The target is a PD-(D/E)XK nuclease domain-containing protein from Prevotellaceae, possibly a single domain of it.

Target sequence: MTDSYIVELKYCKSNTSDSQVQQLFRDAAAQVSRYAESNMVKELVKTTILHKLVVVYRGVDMVLCEELLEQ

Starting nanobody, numbered sequentially: QVQLQESGGGLVQTGGSLRLSCKASGRTSSLGSMAWSRQAPGKQREFVASISLKLGFTYYSGSVKGRFTVSRDNAKETVYLQMNDLKPEDSAVYYCAALNRITLGPREELYDYWGRGTQVTVSS

Predicted starting complex, target first:
Amino acid sequence: MTDSYIVELKYCKSNTSDSQVQQLFRDAAAQVSRYAESNMVKELVKTTILHKLVVVYRGVDMVLCEELLEQ
Amino acid sequence: QVQLQESGGGLVQTGGSLRLSCKASGRTSSLGSMAWSRQAPGKQREFVASISLKLGFTYYSGSVKGRFTVSRDNAKETVYLQMNDLKPEDSAVYYCAALNRITLGPREELYDYWGRGTQVTVSS
Repeated sequence: MTDSYIVELKYCKSNTSDSQVQQLFRDAAAQVSRYAESNMVKELVKTTILHKLVVVYRGVDMVLCEELLEQ
Repeated sequence: QVQLQESGGGLVQTGGSLRLSCKASGRTSSLGSMAWSRQAPGKQREFVASISLKLGFTYYSGSVKGRFTVSRDNAKETVYLQMNDLKPEDSAVYYCAALNRITLGPREELYDYWGRGTQVTVSS
């Protein structure tokens, strides 16, 4: 055990614009950041390094896979 | 901290294949993603492919999707780029890059560690 991942996965239709994909990313990043502050996730961080990841699919293609920096 | 060494470049005919390797050494346990970029003479460097090291997600530029495959061998701390159906426009110096977090896609400016590159030349 060394690393833990919390992954927020979003899907959108194949005709979704790049700007709409970026808005989905921003919304997902806010959501996963809030989930990371839960008591359950804080318990997991005691023993691992927590990584927050957002993945966005547009149609069948992954168009974003980004780890959020913790400041 | 992290040193990257590419290998496997060379001369190949159109339609041929090559496999590039990038060996990472140093403080590699914190690496999150690795990527391949390429630069032809007189052109800007362009993104080719990337892979998340622990989760295995991959991302490809449109120009190589379907022809190139990026993969990792964890035991060897090596990332590969399998290049099939090569074309003269694939001729370039291919660079390996690495980053301590996951970012996939054409975001080369975020990568902190870079190799010296390996030349790929595709003859007609």

All structures and effects on binding were predicted by computer modelling, and none was measured.

## Trial 1: Y59E

Y59E was computed to be strongly unfavorable. In the starting design, Y59 in the binder's CDR2 only grazed M62 and V63 on a target strand. The variant could not be docked reliably, perhaps because a charged carboxylate suited these nonpolar neighbors poorly.

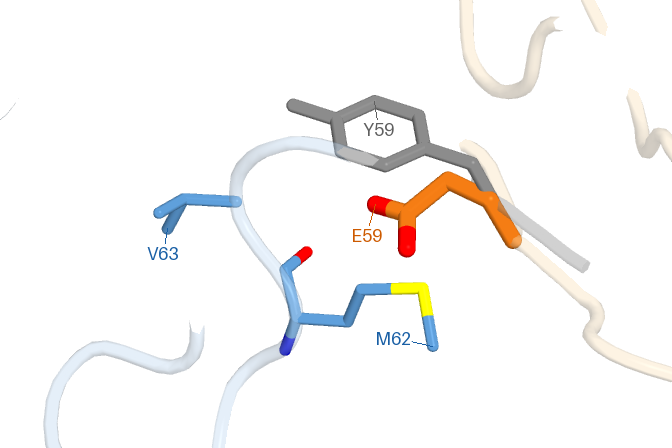
Y59E is shown near target M62 and V63, with the old side chain in gray, the new one in orange and target residues in blue. Here and below, any dashes link polar atoms that lie close in one sampled model; the text follows the consensus of the predictions, so the two can differ.

## Trial 2: K54M

K54M was expected to hurt binding. K54, in the binder's CDR2, had formed a salt bridge with target D3 and rested against target Y5. Methionine offers a similarly long, flexible chain without the charge, so loss of the salt bridge may explain why no dependable complex emerged.

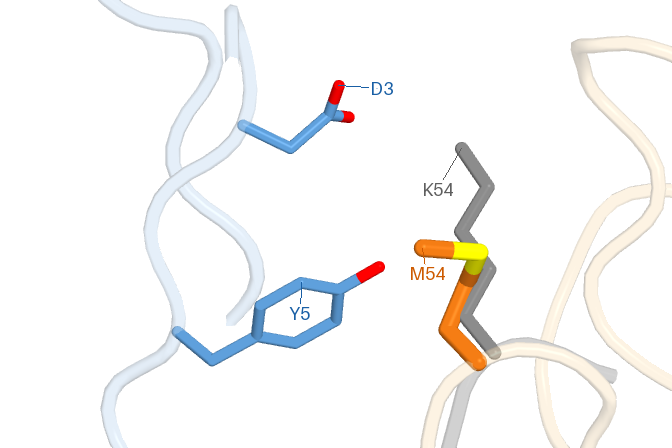
K54M is shown with target D3 and Y5.

## Trial 3: F57Y/I102T

F57Y/I102T was less likely to bind, by the model, and its placement was uncertain. The binder's F57, in CDR2, had covered a hydrophobic patch of target L53, V55, M62 and C65. I102, in CDR3, had touched target L53 and hydrogen-bonded through its backbone to target E67. Both changes brought a hydroxyl to a nonpolar surface, a plausible cost that could not be assigned to either alone.

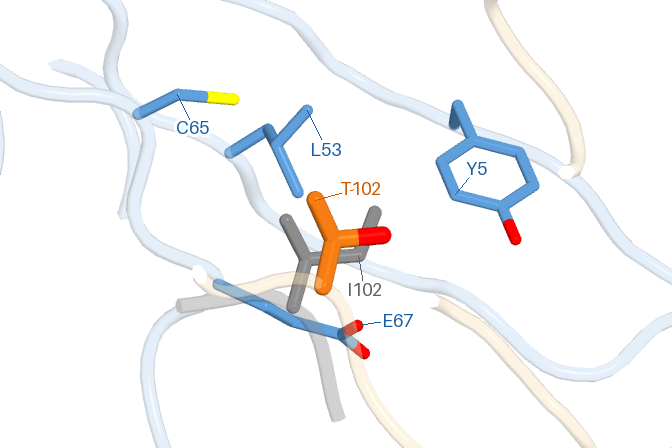
I102T is shown with target Y5, L53, C65 and E67.

## Trial 4: F57L/R101L

F57L/R101L was expected to hurt considerably. Leucine removed the binder's aromatic ring from the hydrophobic patch and shortened CDR3 residue 101, whose arginine had lain along target E67 and L69. The model settled on no clear arrangement. Reduced coverage of the patch or loss of a positive charge near the target's glutamates could have been responsible.

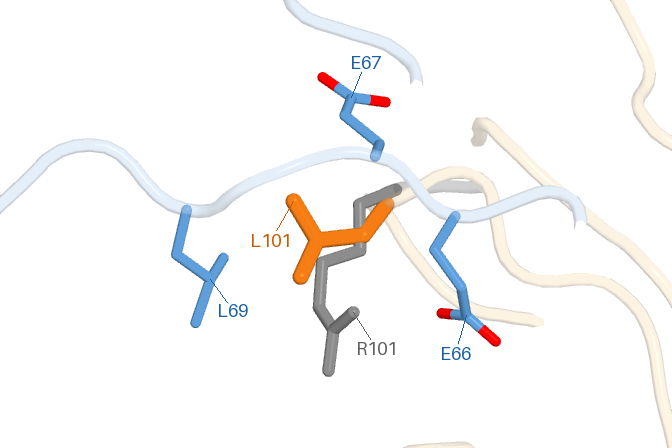
R101L, overlaid on the parent's pose, is shown with target E66, E67 and L69.

## Trial 5: T58F

T58F was computed to be favorable and entered the parent sequence. This CDR2 position of the binder made only glancing contact with target M62, whether it held threonine or phenylalanine. The contacts at this position did not explain the gain.

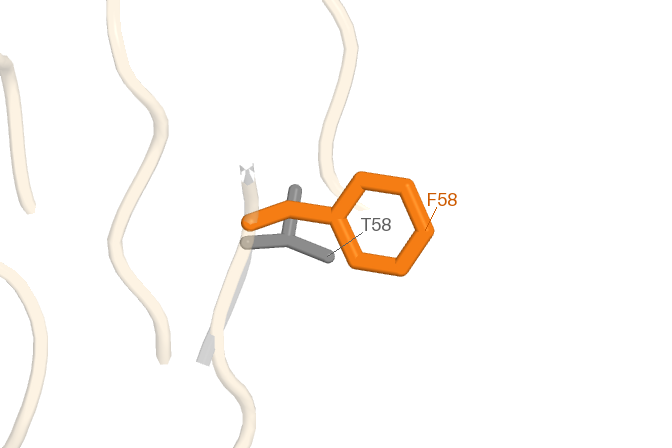
T58F is shown with no target residue close enough to be drawn.

## Trial 6: S29D/K54I/I102L

The model rated S29D/K54I/I102L much less likely to bind than the parent sequence and gave it no reliable position. The binder's S29, in CDR1, had made no consistent target contact. K54I removed the charge that paired with target D3, while I102L reshaped a side chain fitted against target Y5 and L53. Their contributions could not be separated here.

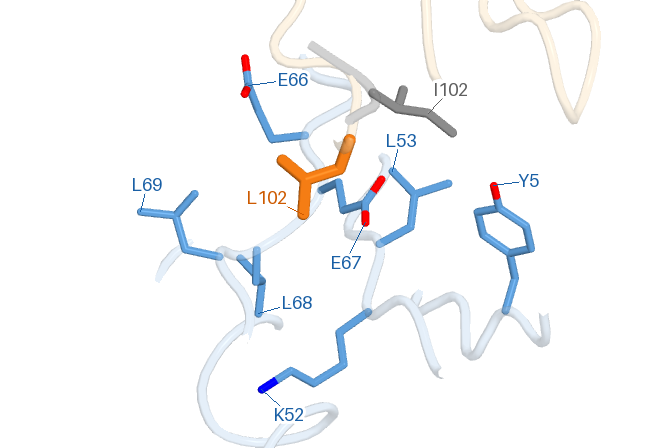
I102L, overlaid on the parent's pose, is shown with nearby target residues including Y5, L53 and E67.

## Trial 7: K54I

K54I alone was computed to be strongly unfavorable, enough to account for the previous result. The binder again lacked a well-defined pose. Like methionine, isoleucine cannot form a salt bridge with target D3, and its short, branched shape may also have fitted less well along target Y5.

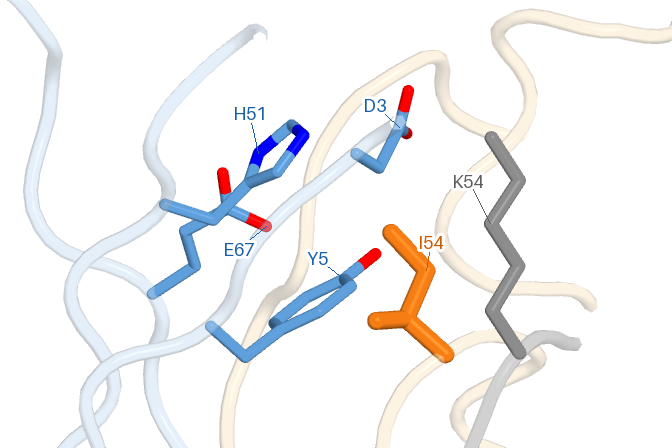
K54I, overlaid on the parent's pose, is shown with target D3, Y5, H51 and E67.

## Trial 8: F58V/T103S/L104S

F58V/T103S/L104S was expected to hurt greatly, and its docking was unresolved. In the binder's CDR3, T103 had touched and hydrogen-bonded to target E66, while L104 had lain against target C65 and paired with it backbone to backbone. F58 was peripheral. Serine can retain such hydrogen bonds but supplies little nonpolar surface, making L104S a plausible, unproven cause.

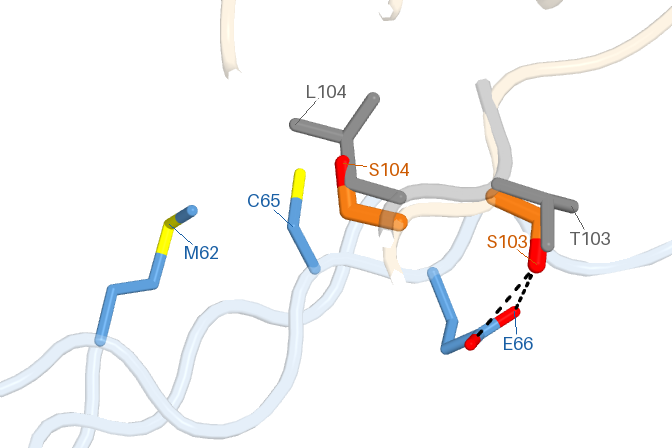
L104S and T103S are shown with target M62, C65 and E66.

## Trial 9: R107S

With R107S, binding was far less likely, by the model. R107, in the binder's CDR3, had formed a salt bridge with target E66. Serine is too short and lacks the charge to replace it. No convincing complex was found, suggesting that E66 needed a positive partner.

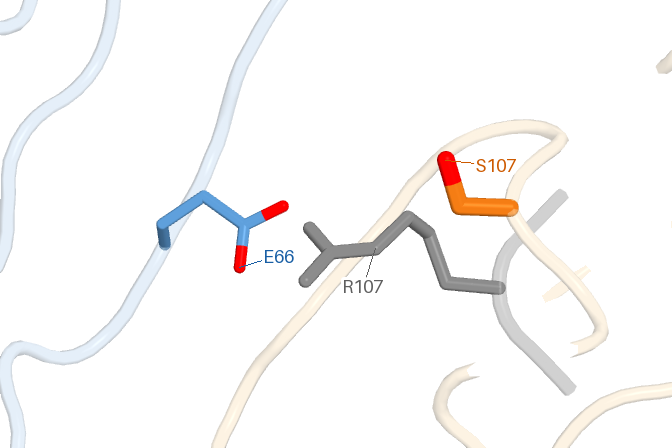
R107S is shown with target E66.

## Trial 10: T103S/R107K

T103S/R107K was expected to help, and both changes were carried forward. The binder's S103 kept the hydrogen bond to target E66 while giving up threonine's packing there. K107 preserved the salt bridge and also lay against E66. Together they may have fitted the glutamate better, although neither was tested alone.

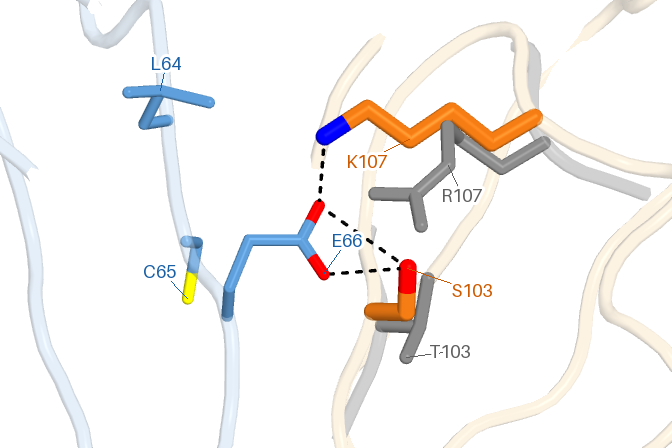
T103S and R107K are shown with target L64, C65 and E66.

## Trial 11: K54R/Y59D/I102V

K54R/Y59D/I102V was computed to be highly unfavorable, leaving no trustworthy pose. Arginine kept the binder's charge near target D3 but altered its geometry. Valine offered less bulk toward target Y5 and L53. Aspartate replaced a tyrosine that now rested on target M62, echoing the acidic change in trial 1, though any of these changes could have contributed.

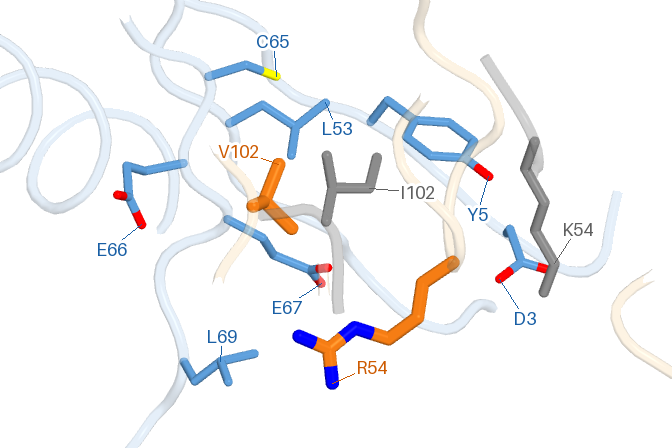
I102V and K54R are shown with nearby target residues including D3, Y5, L53 and E67.

## Trial 12: F57W/F58I/K107M

F57W/F58I/K107M was less likely to bind, by the model. The binder's W57 still reached target L53 and C65 but lost V55 and M62, suggesting that the larger ring fitted the patch less well. I58 made no lasting contact. M107 touched target E66 without a salt bridge, and the binder's R101 took over that pairing and hydrogen-bonded to the backbone of target E67.

Elsewhere, the salt bridge from binder framework residue K65 to target D61 disappeared, as did the contacts of I102 with target Y5 and L104 with target M62. These losses may have outweighed the compensation.

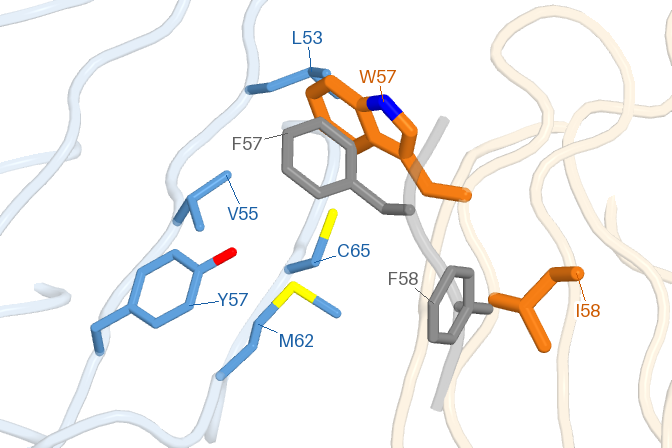
F57W and F58I are shown with target L53, V55, Y57, M62 and C65.

## Trial 13: Y59H/S103P

Y59H/S103P was expected to hurt substantially, and the model could not place the variant with confidence. Histidine put a smaller, more polar binder ring beside target M62. Proline removed the hydroxyl available to target E66 and constrained the backbone between I102 and L104, both of which had hydrogen-bonded to the target strand. Either change could have been disruptive.

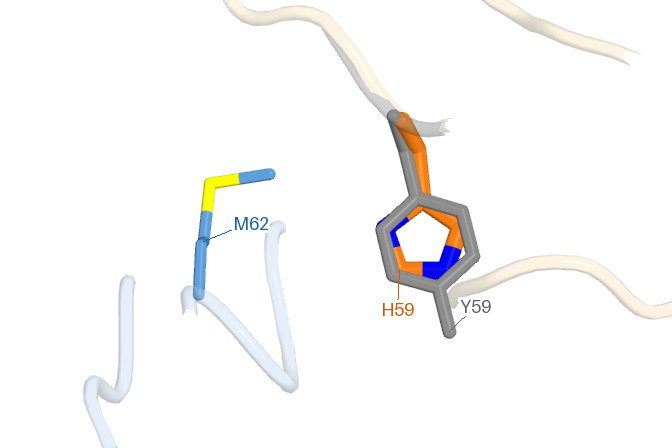
Y59H, overlaid on the parent's pose, is shown with target M62.

## Trial 14: S52A/F58T/Y59M

S52A/F58T/Y59M was computed to be favorable and became the parent sequence, restoring the original T58. The binder's M59 extended across target M62, V63 and L64, where tyrosine had reached only M62. CDR2 residue 52 made no persistent contact before or after, and position 58 remained marginal.

The gain came although I102 lost contact with target Y5 and L104 with target M62. A flexible, nonpolar methionine following the target strand was the most apparent explanation, but it was not tested separately.

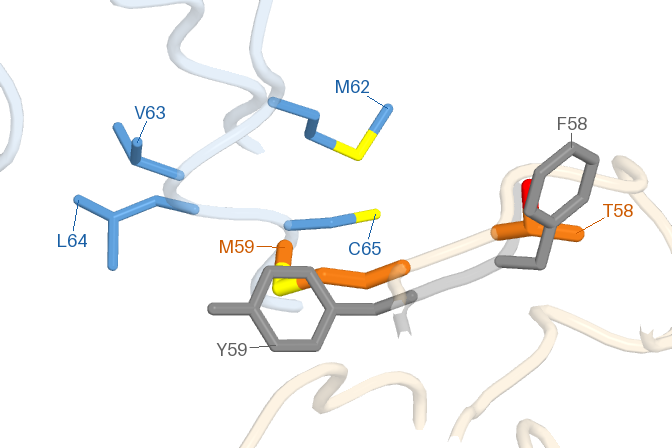
Y59M and F58T are shown with target M62, V63, L64 and C65.

## Trial 15: F57W/S103L/K107D

F57W/S103L/K107D was computed to be roughly neutral and was not retained. The binder's W57 touched only target C65, L103 traded the hydrogen bond to target E66 for packing, and D107 disengaged. The binder's K54 shifted its packing from target Y5 to D3, M59 lost target L64, and I102 lost target C65.

As in trial 12, R101 gained a salt bridge to target E66 and a hydrogen bond to the E67 backbone. That replacement may explain why reversing the charge at 107 was tolerated here, although the contacts did not fully account for the unchanged outcome.

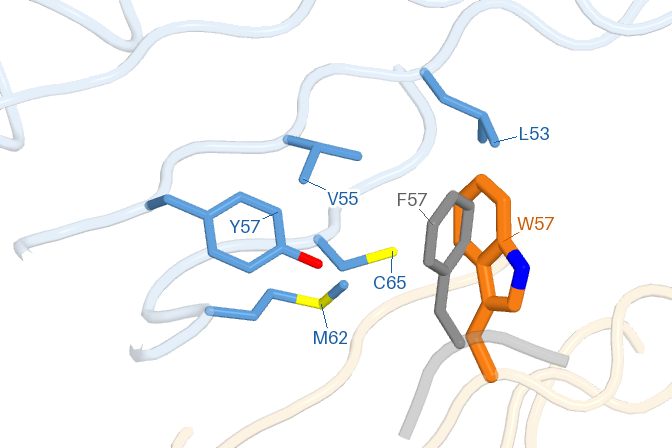
F57W is shown with target L53, V55, Y57, M62 and C65.

## Trial 16: K54R/M59Y/I102P

By the model, K54R/M59Y/I102P was much less likely to bind, and its orientation was undetermined. The changes altered the binder's partner for target D3 and removed the methionine spanning target M62 to L64. Proline also lacks the backbone NH with which residue 102 could hydrogen-bond to target E67. This was a likely liability, though it was not isolated.

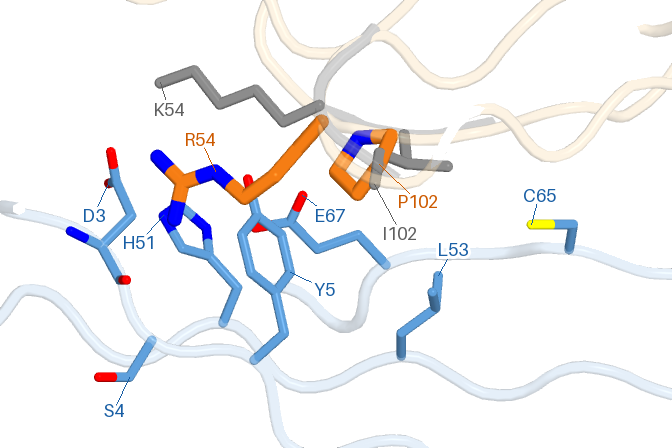
I102P and K54R, overlaid on the parent's pose, are shown with nearby target residues including D3, Y5, L53 and E67.

## Final design and target preferences

The best design came from trial 14 and differed from the start by S52A/Y59M/T103S/R107K. It was much more likely to bind than the starting nanobody, by the model, and its interface was predicted with confidence.

Final sequence: QVQLQESGGGLVQTGGSLRLSCKASGRTSSLGSMAWSRQAPGKQREFVASIALKLGFTMYSGSVKGRFTVSRDNAKETVYLQMNDLKPEDSAVYYCAALNRISLGPKEELYDYWGRGTQVTVSS

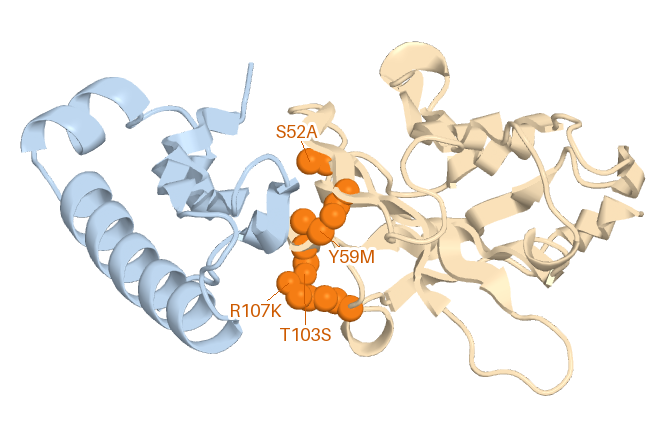
The final complex is shown with the target in pale blue, the binder in pale orange and side chains that differ from the start as orange spheres.

The predictions favored nonpolar coverage of the target's strands. Binder F57 covered target L53, V55, M62 and C65 more fully than tryptophan did, M59 followed target M62 to L64, and L55 rested on target Y5. In CDR3, I102 and L104 combined hydrophobic packing with backbone hydrogen bonds to target E67 and C65, respectively.

Around this core, the predictions favored positive partners for the target's acidic residues: binder K54 for D3, K65 for D61, and K107 for E66, supported by the small hydroxyl side chain of S103. R101 lay along target E67 and L69 and could sometimes take over at E66.

The clearest things to avoid, by the model, were a nonpolar residue at binder position 54, glutamate at 59, and leaving target E66 without a positive partner. Proline at 102 or 103, other replacements of I102, serine at 104 and arginine at 54 were also associated with unfavorable predictions, but only in combination with other changes.